# Substitutions in a minibinder against a bacterial toxin

The target is a bacterial toxin, or possibly one domain of it.

Target sequence: MPRFHLTRAAADDLTAIFLEGIEQFGLPQADAYHEGLSAIFAFLADYPHAARLREEISPPVRVHPYKAHLVIYDVGNEGEVIILRVRHGREDWTSSNYDG

Starting binder sequence: DILNYKEENKDDEDFYYLIYKLRLARILKKYLKEIKKNGIDKKDIKIIIKILKKIQKRFKESGYSSKFVDDVLEEAEELEKSI

In silico complex, binder last:
């Protein structure tokens, strides 16, 4: 079992990415994209500090790129990787204003 | 909202990974209906079966099974046989 966890928001992000991938590129490419994302999550679980902590972001998070997206994650107190969001790299995710 | 993960950490965090997989299966079920209606690309049905089998395996690895995932996979396999 990989030592990473998704938040609800990350699960929502991944679902939307799959739908958009099918619509834009078709099912084979959407599947391959999600296999790639899964590999990134497993990689981060093995190397939680692969990305530096970005203290300029509030709250501080780690960011690892995958193609058009950024995997936004944190490392818990026991070394577990928490996948917070998967956002398109051209979105303004750094100024996250939580609407509740 | 990054701080929202606190509430979700109080729950089983495999839960949201499995919820994500379940949502993929739901999307694939919609696609099976479209394929049935409009004819079949054999390549797409095989990919759907592949994905559903991986989802089913992932549920088993967490100690669960999903009747919904099992049913969609069966539906996809029946459709493949009919073409």
């Amino acid at each position: 079992m990989p030592r990473f966890h998704l938040t609800r928001a990350a699960a929502d992000d991944l679902t939307a990415i799959f739908l958009e991938g099918i619509e834009q590129f078709g099912l084979p490419q959407a599947d391959a994209y999600h296999e790639g994302l899964s590999a990134i999550f497993a990689f981060l679980a093995d190397y939680p500090h692969a990305a530096r902590l970005r203290e300029e972001i509030s709250p501080p998070v780690r960011v690892h790129p995958y193609k058009a997206h950024l995997v936004i994650y944190d490392v818990g107190n026991e070394g577990e990787v928490i996948i917070l969001r998967v956002r398109h790299g051209r979105e303004d995710w750094t100024s996250s204003n939580y609407d509740g | 909202d990054i701080l929202n993960y606190k509430e979700e950490n109080k729950d089983d965090e495999d839960f949201y990974y499995l919820i994500y997989k379940l949502r993929l299966a739901r999307i694939l079920k919609k696609y099976l209906k479209e394929i049935k209606k409009n004819g079949i690309d054999k390549k797409d049905i095989k990919i759907i079966i592949k994905i559903l089998k991986k989802i089913q395996k992932r549920f088993k690895e967490s100690g669960y099974s999903s009747k919904f995932v099992d049913d969609v996979l069966e539906e996809a396999e029946e459709l493949e046989k009919s073409i």

Every structure and outcome here is computed, with nothing measured in a lab.

## 1. Tyr20 to Glu

Binder Tyr20, in helix 2, lies against target Leu6, Ala11, Leu14 and His34, and hydrogen bonds to that histidine. Compared with the baseline, which is the starting design, the Glu variant shows a large loss of predicted affinity.

No reliable bound arrangement emerges. The likely problem is that a ring covering a mostly nonpolar patch gives way to a charge that is costly to bury.

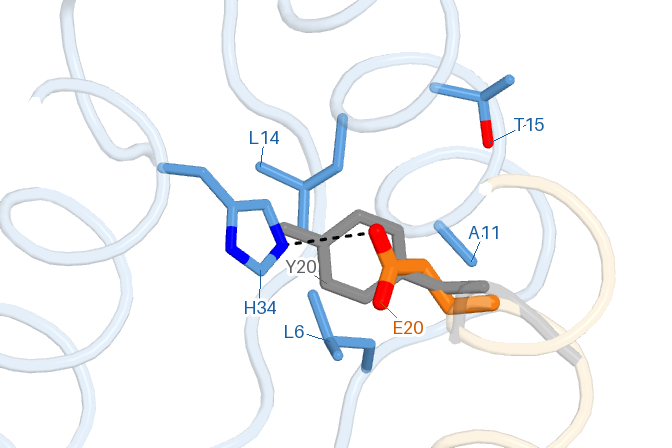
Tyr20 to Glu, with the old side chain in gray, the new one in orange, and target Leu6, Ala11, Leu14, Thr15 and His34 in blue. Only one of the repeated predictions is pictured each time, with dashes for its possible hydrogen bonds; only those that persist from model to model count as bonds in the text.

## 2. Asp1 to Glu, Glu13 to Leu, Tyr16 to Asp and Tyr17 to Met

Binder Asp1 and Glu13 only graze target Tyr98 and His5, respectively. In helix 2, binder Tyr16 covers target Leu6, Thr7 and Arg8, hydrogen bonding to the last, while its neighbor Tyr17 meets target Phe4 and Leu6. Where these substitutions are made, predicted affinity falls steeply.

The binder can no longer be placed with confidence. Removing both rings is a plausible cause, though the individual effects cannot be separated.

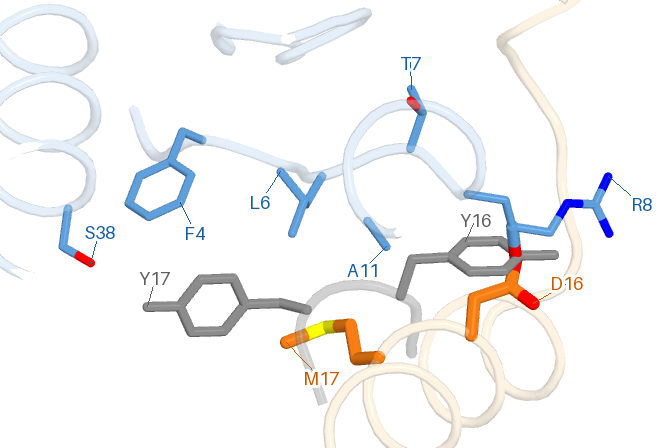
Tyr16 to Asp and Tyr17 to Met, with target Phe4, Leu6, Thr7 and Arg8.

## 3. Leu3 to Val

Leu3 sits in the binder's opening loop and makes no consistent contact with the target. The sequence containing Val is predicted to bind much more loosely.

Val3 has no regular partner either, yet the binder shifts on the target. The contacts don't explain this, though an effect on the binder's own packing is possible.

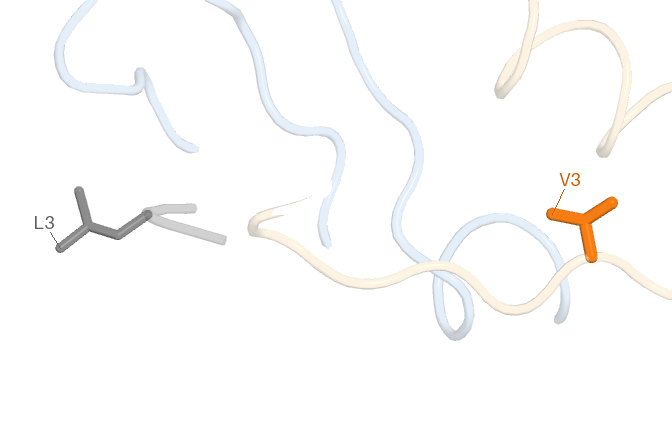
Leu3 to Val, with the old binder overlaid on the new pose and no target residue near enough to draw.

## 4. Ile27 to Arg

Binder Ile27, in helix 2, rests on target Phe18 and Leu19. With Arg here, the binder's modelled hold is looser.

Arg27 reaches target Leu19 and Ile22 but leaves Phe18. Binder Leu28 also loses target Phe18, and binder Tyr31 loses target Ile22. A long, charged side chain probably fits this greasy patch poorly and unsettles its neighbors.

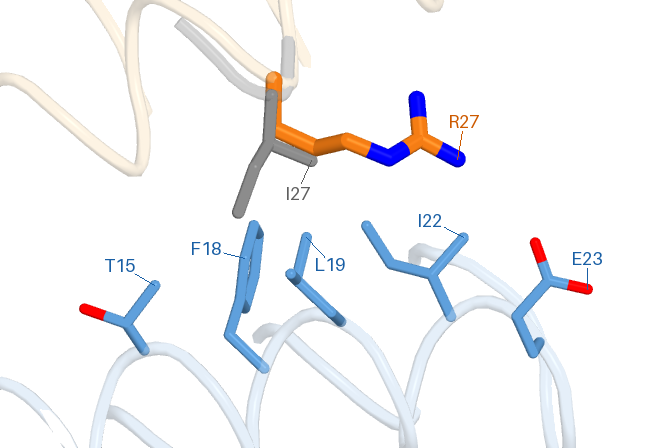
Ile27 to Arg, near target Phe18, Leu19 and Ile22.

## 5. Lys50 to Thr

Binder Lys50, in helix 3, forms a salt bridge with target Asp31. The computed binding call for Thr is a large loss.

Thr50 has no lasting target contact, and the binder changes position. Threonine is short and neutral, so the missing charge pair is the likely cause, perhaps along with its weaker preference for helices.

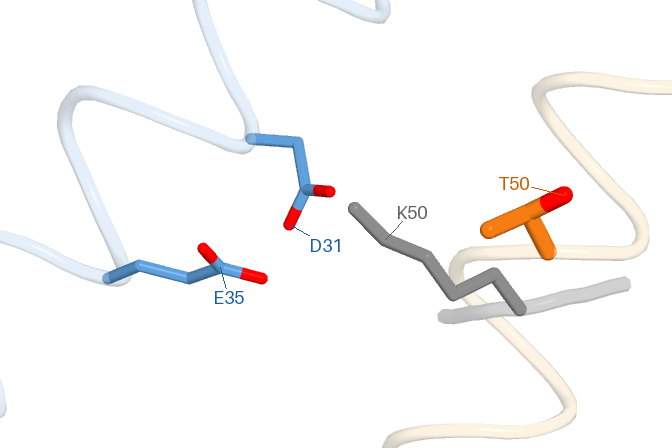
Lys50 to Thr, with target Asp31 and Glu35.

## 6. Tyr16 to Ala

Binder Tyr16 lies along target Leu6, Thr7 and Arg8 and hydrogen bonds to the arginine. With Ala in its place, binding is expected to be greatly reduced.

Ala16 merely brushes target Leu6 and Ala11. Alanine suits helices well, so the loss probably reflects the missing ring and hydrogen bond. Losing this tyrosine may also account for part of variant 2's result.

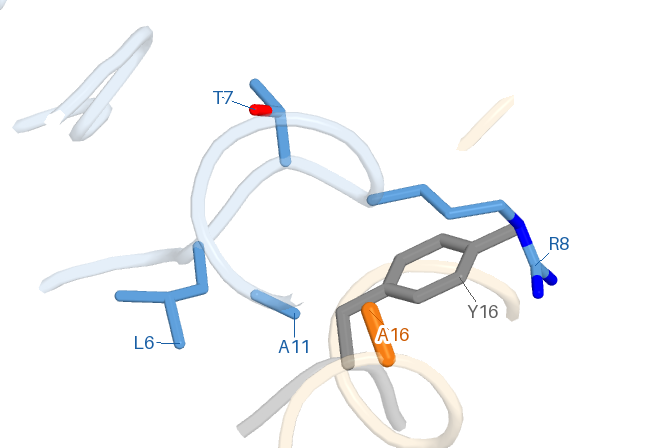
Tyr16 to Ala, beside target Leu6, Thr7, Arg8 and Ala11.

## 7. Lys43 to Glu

Binder Lys43, in helix 3, makes only glancing contact with target Pro28. Relative to the baseline, the binder carrying Glu shows a gain in predicted affinity and becomes the new baseline.

Glu43 touches that proline just as lightly, while binder Ile47 gains contact with target Asp31. The charge reversal may help this lysine-rich helix settle, but the residue's own contacts offer no explanation.

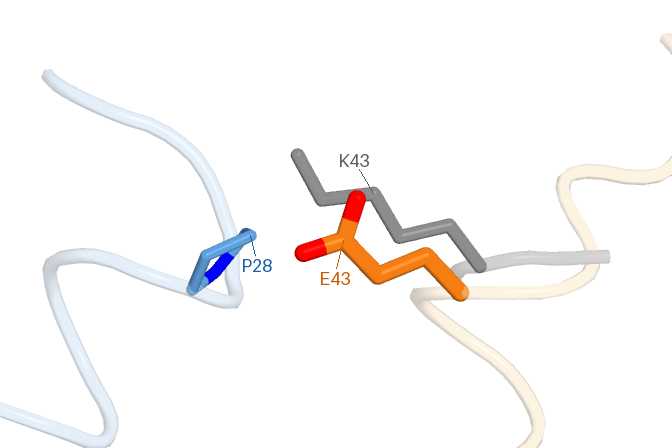
Lys43 to Glu, with target Pro28.

## 8. Asp14 to Tyr

Binder Asp14, early in helix 2, just reaches target Pro2. Where Tyr replaces it, predicted affinity drops sharply.

Tyr14 lies against target Met1 and Pro2. Meanwhile, target Asp31 gains a salt bridge with binder Lys54 and loses contact with binder Ile47. Packing against a probably mobile chain end may be worth less than whatever the aspartate does to stabilize the start of the helix.

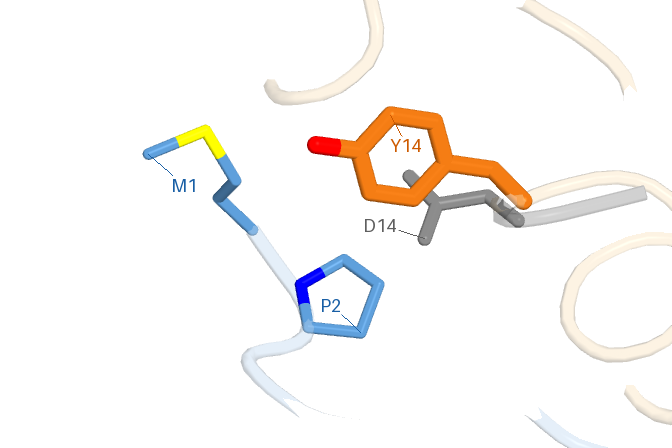
Asp14 to Tyr, with target Met1 and Pro2.

## 9. Asp14 to Phe

The same binder aspartate, lightly touching target Pro2, now becomes Phe. This sequence is predicted to bind far more loosely.

Phe14 only skims target Pro2 and His5. Since both aromatic residues fare badly, tyrosine's hydroxyl is an unlikely culprit. Added bulk or loss of the aspartate would fit both results.

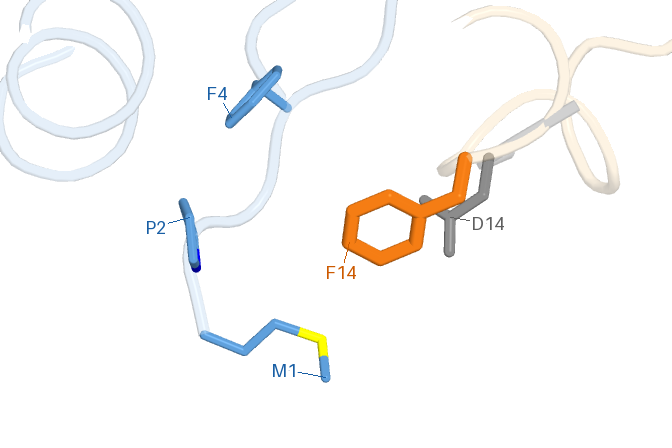
Asp14 to Phe, with target Met1, Pro2 and Phe4.

## 10. Glu13 to Pro

In the current baseline, binder Glu13 rests against target His5 and makes a backbone hydrogen bond to it. Changing it to Pro leaves the modelled hold about the same, and the substitution is not kept.

Pro13 contacts target Pro2 and His5 without that hydrogen bond. Proline is often tolerated in a helix's first turn, and its packing may offset the lost bond.

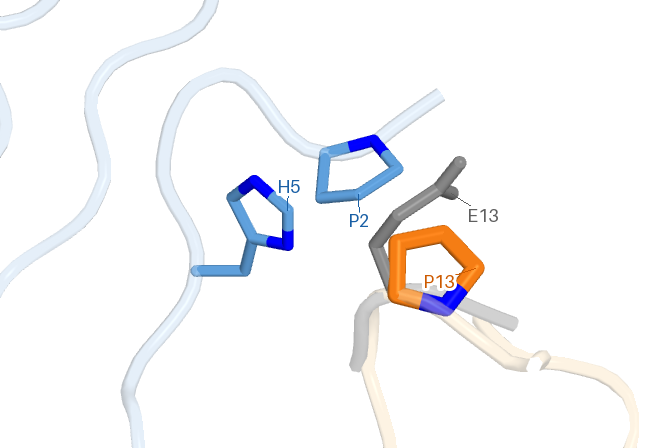
Glu13 to Pro, beside target Pro2 and His5.

## 11. Leu28 to Ile

Binder Leu28, in helix 2, sits against target Phe18. For Ile, the prediction is a large loss of binding.

No dependable complex is obtained. The two residues are equally large and similarly hydrophobic, which suggests that shape matters here. Branching next to the backbone may spoil the fit against the target or within the binder.

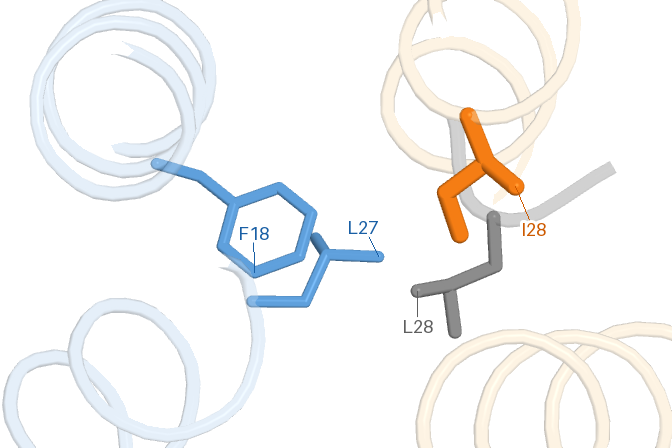
Leu28 to Ile, with target Phe18 and Leu27.

## 12. Tyr17 to Trp, Arg23 to Lys, Ile47 to Met and Ile48 to Met

Binder Tyr17 contacts target Phe4 and Leu6, while binder Arg23 forms a salt bridge with target Asp12 and leans on Thr15. Binder Ile47 and Ile48 share target Leu27, with the former also reaching target Pro28 and Asp31. With all four substitutions applied, predicted binding is much reduced.

The binder's placement becomes uncertain. Each swap preserves chemical class but alters shape or reach, so small misfits may add up. None can be blamed individually.

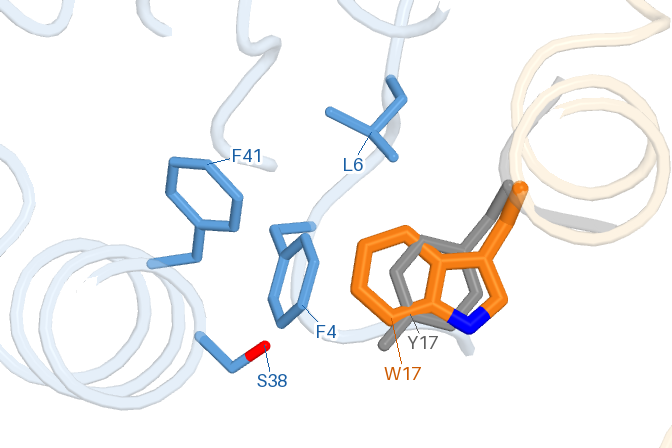
Tyr17 to Trp, with target Phe4, Leu6, Ser38 and Phe41.

## 13. Arg23 to Pro, Ile47 to Lys, Lys50 to Arg and Ile51 to Val

Binder Arg23 and Lys50 pair with target Asp12 and Asp31, respectively. Binder Ile47 and Ile51 also touch target Asp31, and the former covers target Leu27 and Pro28. Against the baseline, this variant shows a large loss of computed affinity.

There is no trustworthy pose to inspect. Proline in the middle of helix 2 is a natural suspect, since it removes a salt bridge and can distort the backbone, but the other substitutions may contribute.

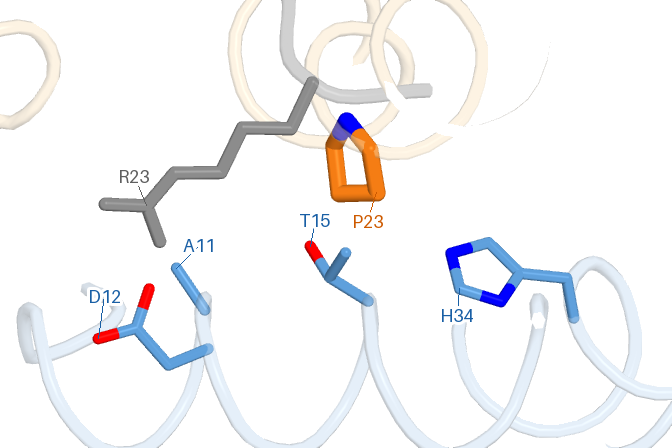
Arg23 to Pro, with target Ala11, Asp12, Thr15 and His34.

## 14. Ile48 to Gln

Binder Ile48, in helix 3, presses against target Leu27. Where Gln is substituted, predicted affinity declines.

Gln48 keeps that contact, but its surroundings rearrange. Target Leu27 gains binder Leu28 and Ile51 as partners and loses binder Asp44, while binder Ile47 leaves target Asp31. A flexible, polar side chain probably supports this packing less well than isoleucine.

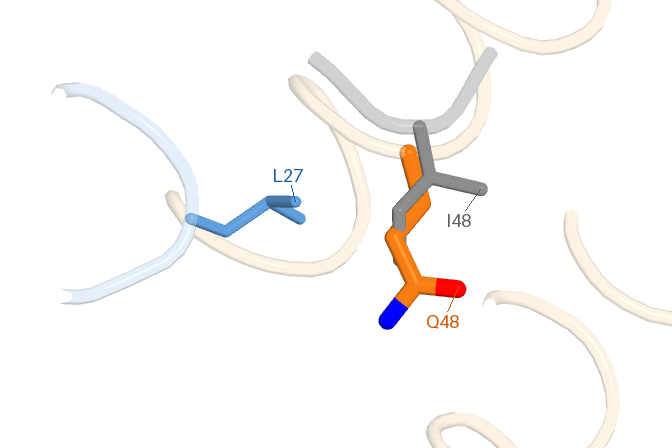
Ile48 to Gln, beside target Leu27.

## 15. Tyr17 to Leu, Tyr20 to His, Tyr31 to Gln and Lys54 to Arg

Binder Tyr17 meets target Phe4 and Leu6, and binder Tyr20 spans target Leu6, Ala11, Leu14, Thr15 and His34. Binder Tyr31 lies on target Ile22 and Leu27, while binder Lys54 pairs with target Glu35. The sequence containing these substitutions is predicted to bind more tightly and becomes the baseline.

Leu17 retains target Leu6, and Gln31 only grazes target Ile22. His20 fits against target Leu14, Thr15 and His34, keeping the hydrogen bond to His34 and adding one to Thr15. Arg54 bridges to both target Asp31 and Glu35. Elsewhere, binder Leu28 gains target Leu27, and binder Ile47 loses target Asp31.

Histidine's two ring nitrogens and arginine's broad charged group can each engage several partners, which may outweigh the lost aromatic packing. The gain can only be credited to the whole set.

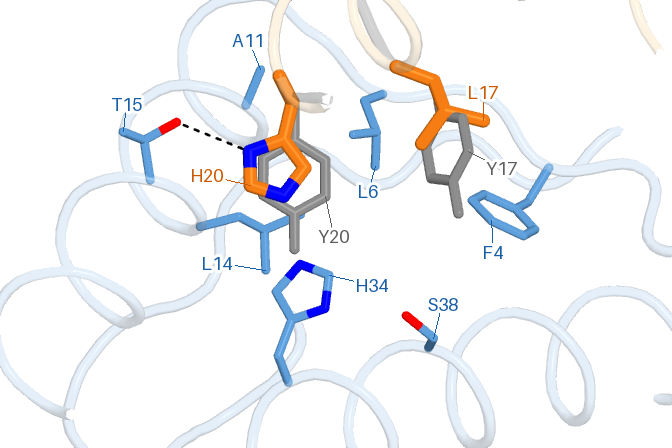
Tyr20 to His and Tyr17 to Leu, with target Phe4, Leu6, Leu14, Thr15 and His34.

## 16. Glu13 to Asp, Tyr16 to Gln, His20 to Asn and Leu28 to Phe

Along helix 2, binder Glu13 touches target His5, and binder Tyr16 covers target Leu6 through Arg8. Binder His20 hydrogen bonds to target Thr15 and His34, and binder Leu28 contacts target Phe18 and Leu27. After these changes, the modelled hold is far looser.

The prediction settles on no convincing complex. Variants 6 and 11 suggest that replacing Tyr16 and Leu28 is costly, though this combination isolates neither.

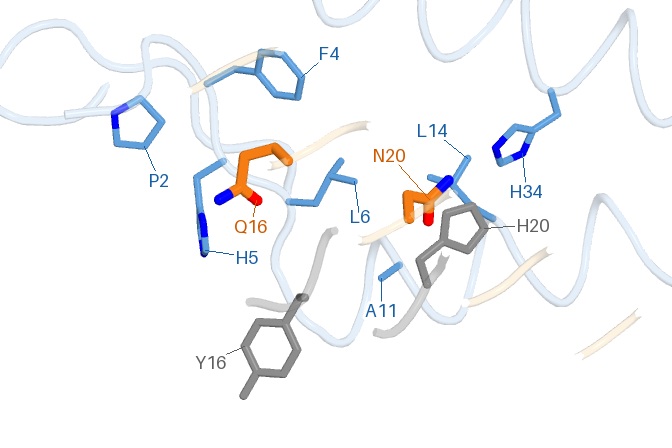
His20 to Asn and Tyr16 to Gln, with target residues including Leu6, Ala11, Leu14 and His34.

## 17. Ile48 to Met

Binder Ile48 still rests on target Leu27 in this baseline. The computed call for Met is a loss of binding.

Met48 touches the same leucine, so the contacts alone don't explain it. Because nonpolar Met and polar Gln both fall short, isoleucine's compact, branched shape probably matters beyond hydrophobicity.

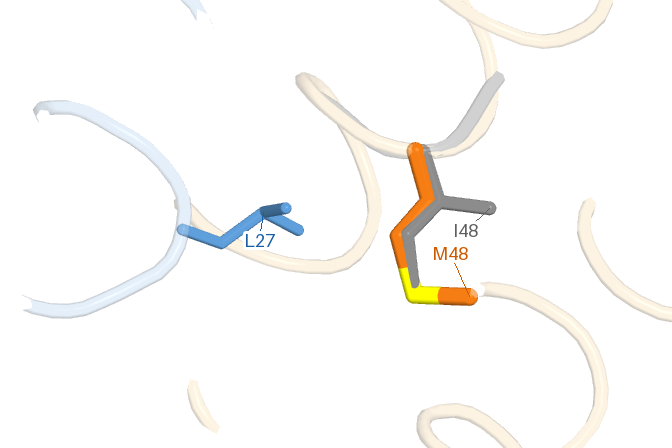
Ile48 to Met, beside target Leu27.

## 18. Ser62 to Leu

Binder Ser62, farther along helix 3, has no persistent target contact. With Leu there, predicted binding is roughly maintained, and the baseline stays unchanged.

Leu62 finds no regular partner either, which probably explains the tolerance. Binder His20 loses its packing against target Thr15, at no evident cost.

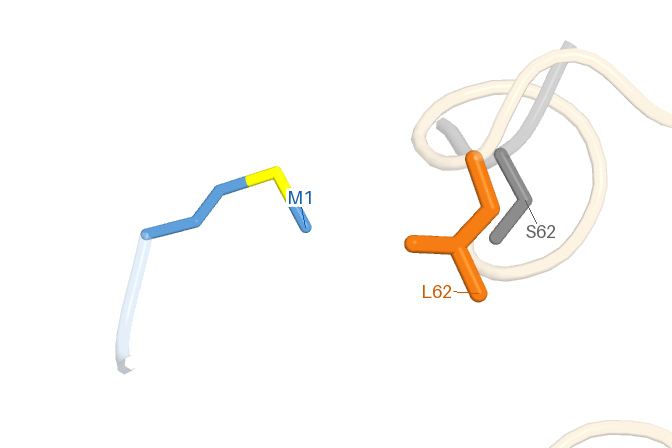
Ser62 to Leu, with target Met1.

## What this target wants from a binder

The best design is variant 15, predicted to bind far better than the start. It carries Tyr17 to Leu, Tyr20 to His, Tyr31 to Gln, Lys43 to Glu and Lys54 to Arg.

Final sequence: DILNYKEENKDDEDFYLLIHKLRLARILKKQLKEIKKNGIDKEDIKIIIKILKRIQKRFKESGYSSKFVDDVLEEAEELEKSI

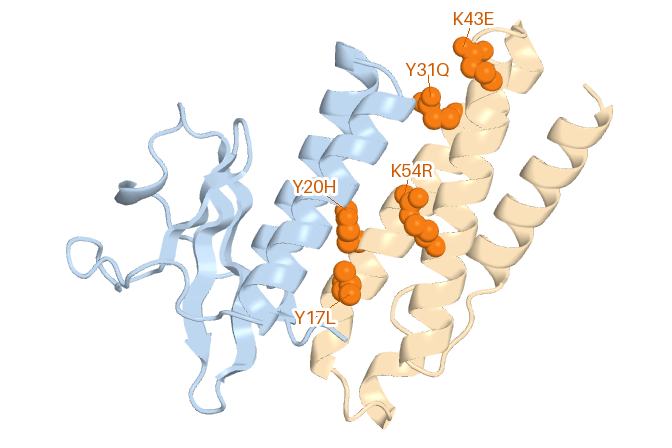
The whole final complex, with the target in pale blue, the binder in pale orange and side chains that differ from the start as orange spheres.

On binder helix 2, the predictions favor Tyr16 against target Leu6 through Arg8, with a hydrophobic neighbor at position 17. Position 20 suits a ring that can hydrogen bond to target His34, with His in the best combination. Binder Arg23 supplies a positive charge for target Asp12, while aliphatic Leu24, Ile27 and Leu28 gather around target Phe18.

On helix 3, they favor branched hydrophobic residues, Ile47 and Ile48, against target Leu27. Long, positive side chains, Lys50 and Arg54, face target Asp31 and Glu35. Binder Glu43 is also favored, for reasons that remain unclear.

The predictions argue against Glu at binder position 20, Arg at 27, short side chains at 16 or 50, and aromatics at 14. Even conservative swaps at 3, 28 and 48 reduce predicted binding, so side-chain shape deserves as much attention as chemical class.